# Side-chain replacements in a minibinder against FliW

The target was the flagellar assembly factor FliW from Desulfuromonadia.

Target sequence: MKVTTTRFGELDIEEGKVIHMPEGMLGFVEKRFILLTPENLGPFCWLQAVDNPDLAFVVADAKNCAPGYTFALTAEECRALELSERSEAIFLLVVTMAPEPGDITVNLRGPIVLNPERLIARQIVIEGEKYTTRHPFFETSEKKQSGLQRLERQPEKSVPPAG

Starting binder: GVRLRLEEILRGLVEKIGDVRNVSLPRFRRKVREVMEELIRRKEPDLSEKELRLLAEVASQNFQALLEIGPEVLRRFAAEQ

Folding the sequences together gives this model.
């Protein structure tokens, strides 16, 4: 199938790669998405709407940016996503890009839960005060040090390797 | 769930802010959240205030994330009006 995008031009996509979001991304009507992994991706992917060339989000796997991030899925959410257990799911976080790496954030209150076998996904809202919509993607200490003494925090700092 | 067209959000922002190119980032963020609350309330009038605030918080951050990777969307919409 052909997918028109503002950022990547026209793409040929296998219909079997389309991710269905019956509830869409919160605040938007589009329900069909594709994950794009351009050549030099680093930790980021693009979640591109199939039916709107202008609508895309930068996302990252929660495993890469939020250690200890956890939450329960309700029985209804598991049924809607056709999940038998949490280990079957991929958790994607919407990234808010910024010119400085230390200012890049992820939305921990609104994870996208993806069933990779069924290609269905849902953005859910985590209640309570535990998580923020602007969690730093990079470590806070690295962010504070990026403009001054970043090299001292690298694996080659003055202490000898343990081994 | 809550479903808004991109055009509805952009129109609401133009109406609430006026000249979106000269607004401070903190004011812009507040106005985006206010627009999202108004639109979500219209489409889902039975939500509690707590539910509305949570949905609007996430929806507004989704929209702000979109604008950081493609500010051309807002510029293009403004030119079409």
């Amino acid at each position: 199938m052909k997918v028109t995008t503002t950022r990547f031009g026209e793409l040929d996509i296998e219909e079997g790669k389309v991710i269905h979001m019956p509830e869409g991304m919160l605040g938007f009507v589009e329900k069909r998405f594709i994950l794009l992994t351009p050549e030099n991706l680093g930790p980021f992917c693009w979640l591109q709407a199939v039916d709107n060339p202008d609508l895309a989000f930068v996302v990252a796997d929660a495993k890469n940016c939020a250690p200890g991030y956890t939450f329960a899925l309700t029985a209804e959410e598991c049924r809607a996503l056709e999940l038998s257990e949490r280990s079957e799911a991929i958790f994607l976080l919407v990234v808010t890009m910024a010119p400085e790496p230390g200012d890049i954030t992820v939305n921990l209150r609104g994870p996208i839960v993806l069933n990779p076998e069924r290609l269905i996904a849902r953005q859910i809202v985590i209640e309570g005060e535990k998580y923020t919509t602007r969690h730093p993607f990079f470590e806070t200490s690295e962010k504070k040090q990026s403009g001054l003494q970043r090299l001292e925090r690298q694996p080659e700092k003055s202490v000898p390797p343990a081994g | 769930g809550v479903r808004l067209r991109l055009e509805e959000i952009l129109r609401g922002l133009v109406e609430k802010i006026g000249d979106v190119r000269n607004v401070s980032l903190p004011r812009f963020r507040r106005k985006v959240r206010e627009v999202m609350e108004e639109l979500i309330r219209r489409k889902e009038p039975d939500l509690s205030e707590k539910e509305l605030r949570l949905l609007a918080e996430v929806a507004s951050q989704n929209f702000q994330a979109l604008l950081e990777i493609g500010p051309e969307v807002l510029r293009r919409f403004a030119a079409e009006q």

All structures and outcomes here were predicted computationally, and none was tested by experiment.

## The middle of helix 3

With A65Q in place, predicted binding was far weaker than for the starting design. Ala65, on the binder's helix 3, had rested against target Thr96, and the mutant could not be placed reliably on FliW. Glutamine was probably too large for a spot so close to the target's strand.

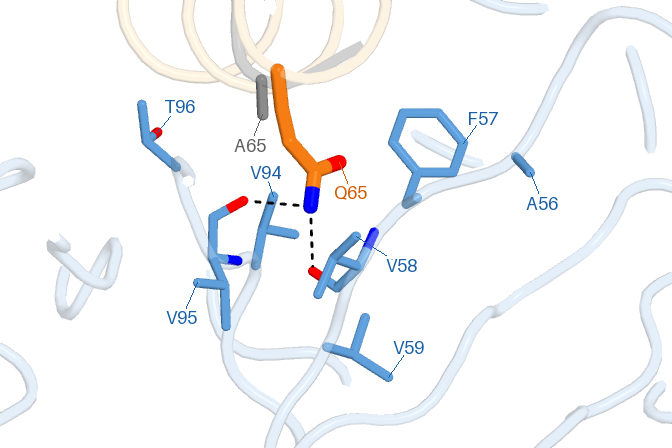
A65Q near target Phe57, Val94 and Thr96, with the old side chain gray, the new one orange and target residues blue. Throughout, dashed lines are the polar contacts of just the one model drawn; the text counts only contacts that most of the models share.

When it came to R29P with V58F, modelled binding got worse. On helix 2, Pro29 exchanged arginine's like-charge approach to target Arg134 for contacts with target Thr96 and Ala98. Phe58 kept valine's target neighbours, Leu26, Arg109, Gly110 and Val125, but the binder sat differently. Either the ring's bulk or a proline in a helix could have been responsible.

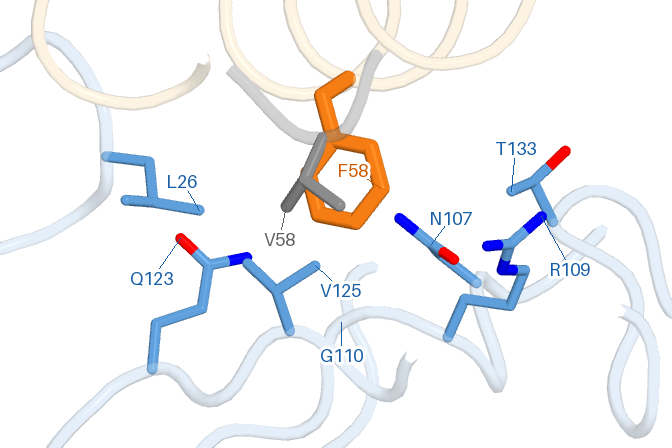
V58F among target Leu26, Arg109, Gly110 and Val125.

The next replacement, E57Y, hurt predicted binding severely. Binder Glu57 had formed a salt bridge with target Arg109 and leaned on target Thr133, whereas the tyrosine mutant had no dependable binding mode. This suggested that the negative charge mattered, although the larger ring may also have fitted poorly.

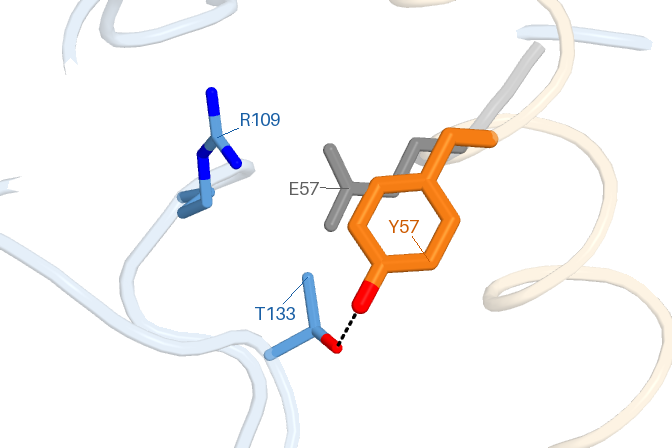
E57Y beside target Arg109 and Thr133.

With L54V and V58I, computed binding was weaker than for the best design so far, still the starting one. Binder Leu54 had lain against target Glu127, while the shorter valine only grazed target Arg109 and Val125. Ile58 kept the partners of Val58, but binder Ala59, Ala65 and Ile69 lost contact with target Leu26, Thr96 and Arg7, respectively. The two replacements' effects could not be separated.

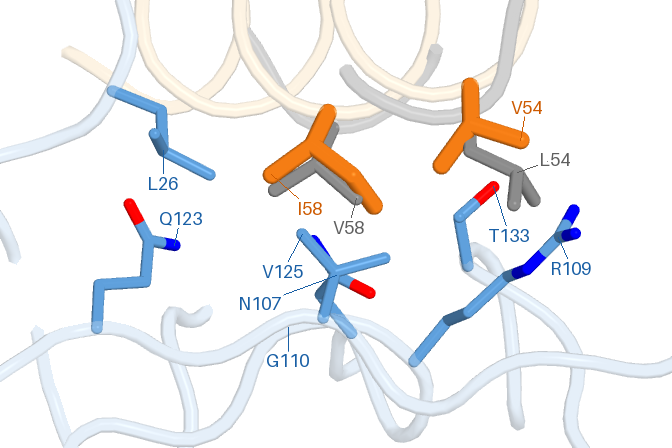
L54V and V58I with target Leu26, Arg109 and Val125.

For E57D with N62L, predicted binding got much worse. Binder Glu57 had paired with target Arg109, and binder Asn62 had hydrogen-bonded to the target's Leu26 backbone and Gln123. The mutant gave no trustworthy complex. Aspartate keeps the charge with less reach, and leucine's side chain cannot form hydrogen bonds, so either may have contributed.

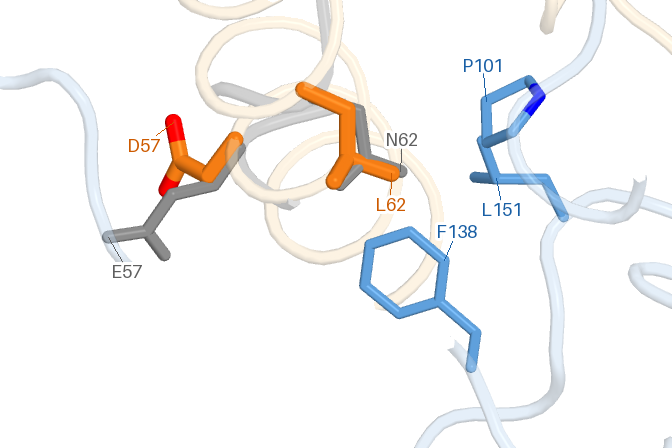
E57D and N62L, with the old binder overlaid on the new pose, near target Pro101, Phe138 and Leu151.

## Along the target's Leu26–Val29 loop

R5M left predicted binding about the same and was not kept. In the binder's N-terminal loop, methionine preserved arginine's contact with target Val29 and also reached target Gly27. The mutant tolerated losing binder Arg3's salt bridge to target Glu23, binder Leu4's backbone bond to target Val29, and binder Ile9's contact with target Phe28.

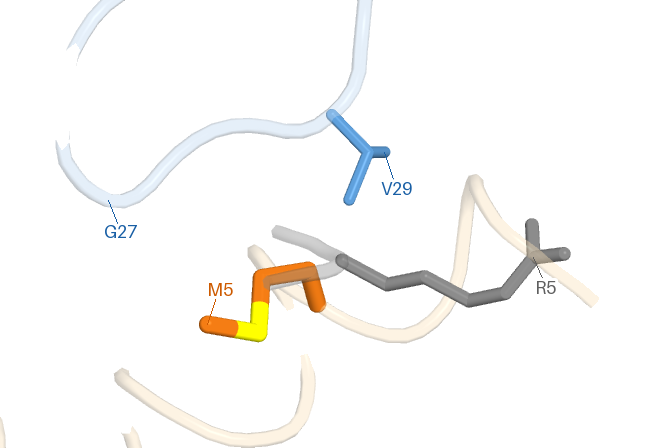
R5M beside target Gly27 and Val29.

With N62S in place, modelled binding was weaker than for the best design so far. Serine touched target Phe57 but lacked asparagine's hydrogen bonds to target Leu26 and Gln123, probably being too short to bridge them. A new hydrogen bond from binder Gln61 to target Asn107 apparently did not compensate.

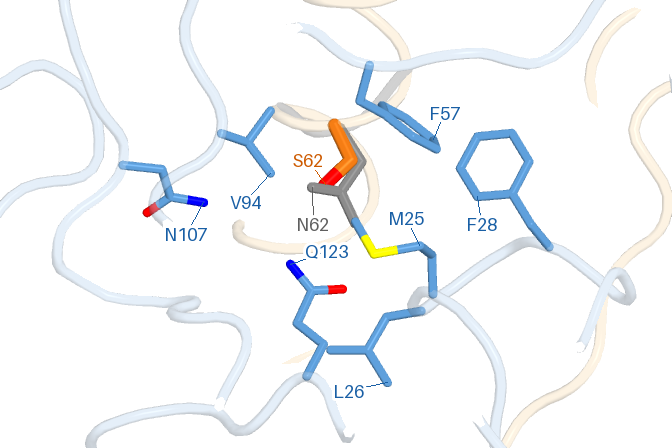
N62S among target Leu26, Phe57, Asn107 and Gln123.

As for L4K, predicted binding got worse. Binder Leu4 had covered target Gly27 and shared a backbone hydrogen bond with target Val29. Lysine found no lasting partner, the binder shifted, and its Arg3, Arg5 and Ile9 lost interactions too. The exposed backbone around a glycine may suit a nonpolar side chain better than a flexible, charged one.

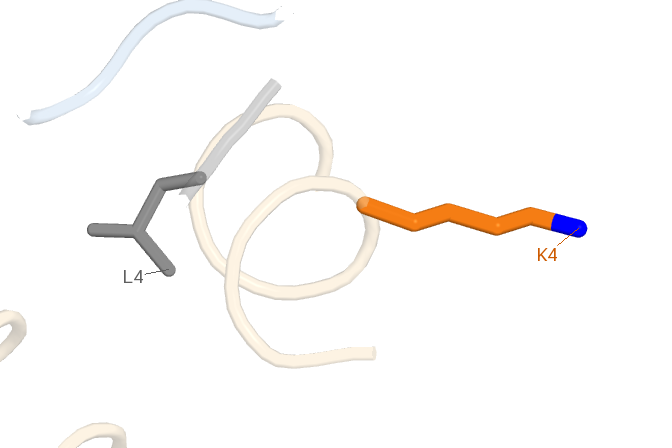
L4K, with the old binder overlaid on the new pose and no target residue near enough to draw.

The pair L55V and A59L hurt computed binding. Both original helix 3 residues had touched target Leu26. Val55 no longer held any contact, while Leu59 reached target Leu26 and Gly27. Lost packing at position 55, valine's low helix preference or crowding at position 59 could each have played a part.

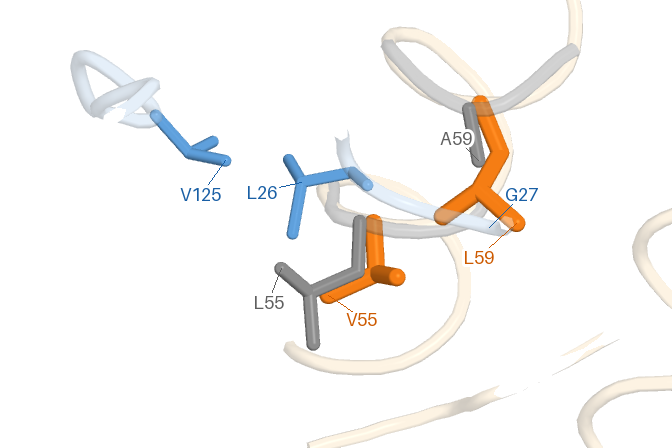
L55V and A59L near target Leu26, Gly27 and Val125.

With L4F and R5P, predicted binding was stronger, and this mutant became the best design so far. Phe4 retained leucine's contacts and added a backbone hydrogen bond to target Gly27, as did binder Val2. Pro5 only brushed target Val29, where arginine had packed. Binder Arg3 gained contact with target Phe28, while binder Glu68 left target Thr96. Together, the ring and the rigid proline may have settled the loop into a shape suited to backbone pairing.

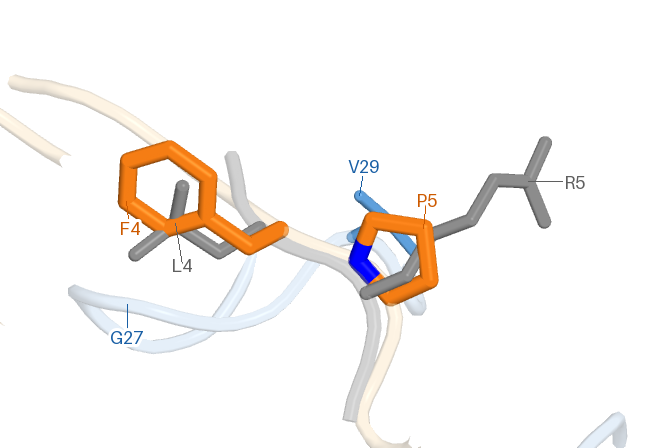
L4F and R5P beside target Gly27 and Val29.

## Around target Phe28 and Trp46

When R21E and I69F were added to that design, modelled binding got worse. Binder loop position 21 had no stable target contact before or after. Ile69, on helix 3, had nestled among target Arg7, Trp46, Ala56, Phe57, Val58 and Met97, whereas Phe69 lay against target Ala98 and Pro99. The ring probably did not fit isoleucine's pocket, though an effect of the charge reversal could not be excluded.

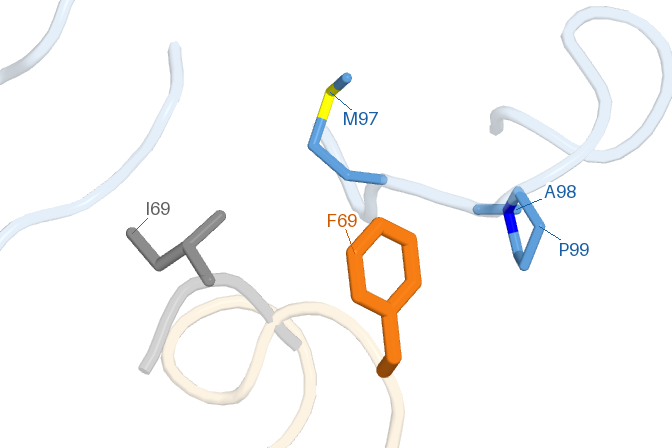
I69F, with the old binder overlaid on the new pose, near target Met97, Ala98 and Pro99.

R3N helped predicted binding and was carried forward with L4F and R5P. Binder Arg3 had hydrogen-bonded to the backbone of target Glu23. Asparagine bonded to the backbones of target Glu23, Met25 and Phe28 while staying against target Phe28 and Val29. Its short amide seemed well matched to this loop, enough to outweigh binder Leu55's lost contact with target Leu26.

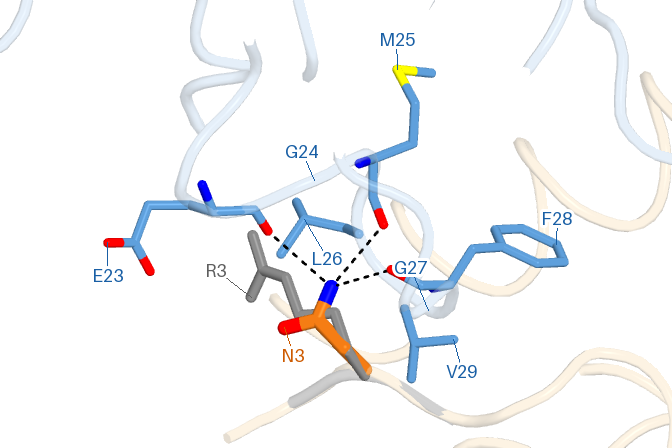
R3N beside the target loop from Glu23 to Val29.

With L66N and I69W in place, computed binding was far weaker than for the best design so far. Binder position 66 traded nonpolar contacts with target Phe28 and Leu55 for hydrogen bonds to the target's Arg7 and Ala56 backbone. Trp69 lay outside isoleucine's pocket, on target Asp54 and Leu55, and binder Arg76 lost its salt bridge to that aspartate. The new polar bonds were probably a poor exchange for hydrophobic burial, but neither replacement was tested alone.

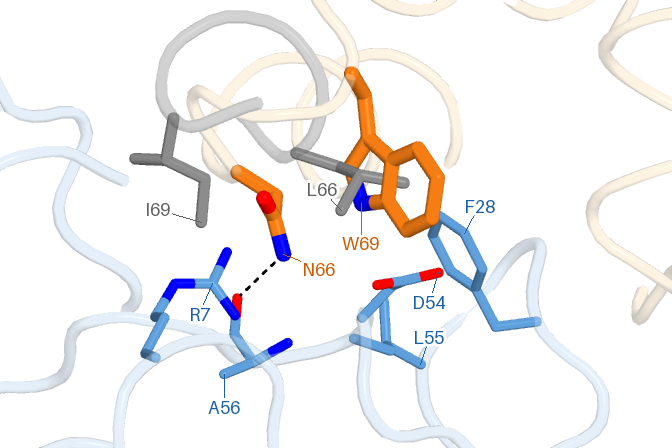
L66N and I69W, with the old binder overlaid on the new pose, near target Arg7, Phe28, Asp54 and Leu55.

In the case of E7K, predicted binding got worse. Neither glutamate nor lysine at this helix 1 position made a persistent target contact, so the contacts did not explain the result.

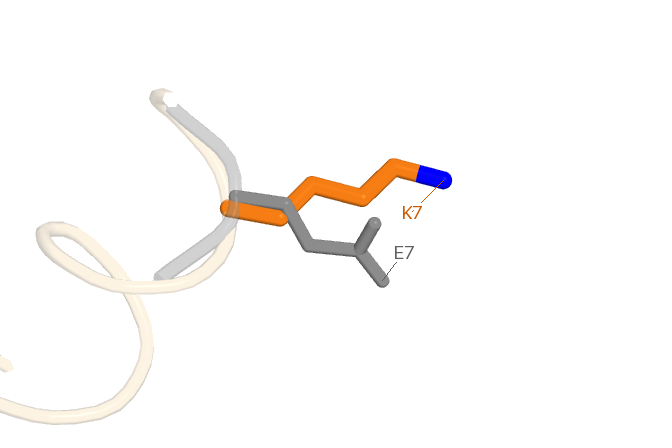
E7K, with no target residue near enough to draw.

F63V helped predicted binding greatly and was kept. On helix 3, valine rested against target Phe28, as phenylalanine had. Binder Val58 regained contact with target Gly110, while binder Gln61, Ala65 and Ile69 lost interactions with target Arg134, Thr96 and Arg7, respectively. A smaller side chain may have let the helix seat more comfortably, but the contacts alone did not account for so large a gain.

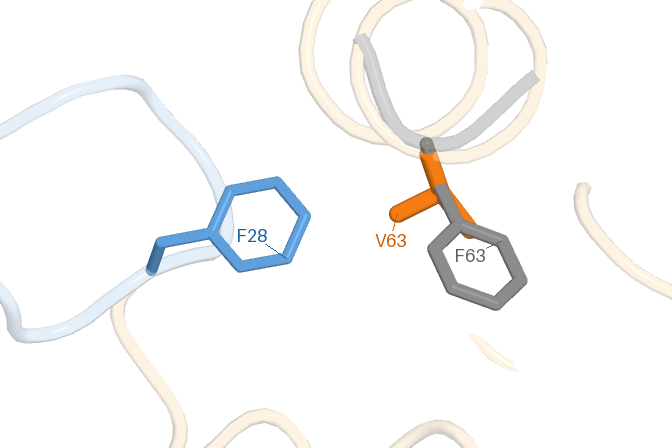
F63V beside target Phe28.

## The interface as a whole

The best design overall carried R3N, L4F, R5P and F63V, and was predicted to bind far better than the start.

Final binder: GVNFPLEEILRGLVEKIGDVRNVSLPRFRRKVREVMEELIRRKEPDLSEKELRLLAEVASQNVQALLEIGPEVLRRFAAEQ

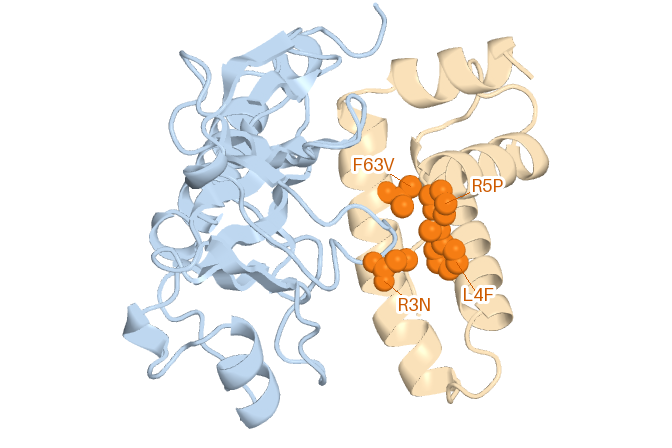
The final complex, with the target pale blue, the binder pale orange and side chains that differ from the start as orange spheres.

The predictions favored a binder whose N-terminal loop hydrogen-bonded to the backbone of FliW's Glu23–Val29 loop. A short amide suited binder position 3, and phenylalanine followed by proline suited positions 4 and 5, whereas lysine at position 4 did not.

On helix 3, they favored Glu57 opposite target Arg109, Asn62 bridging target Leu26 and Gln123, a small alanine at position 65, and valine over phenylalanine at position 63. Paired replacements suggested, less firmly, keeping binder Val58 and Ala59 against target Leu26, binder Leu66 against target Phe28 and Leu55, and binder Ile69 by target Trp46 and Met97. The main things to avoid were extra bulk along this helix face and the loss of its well-placed polar groups.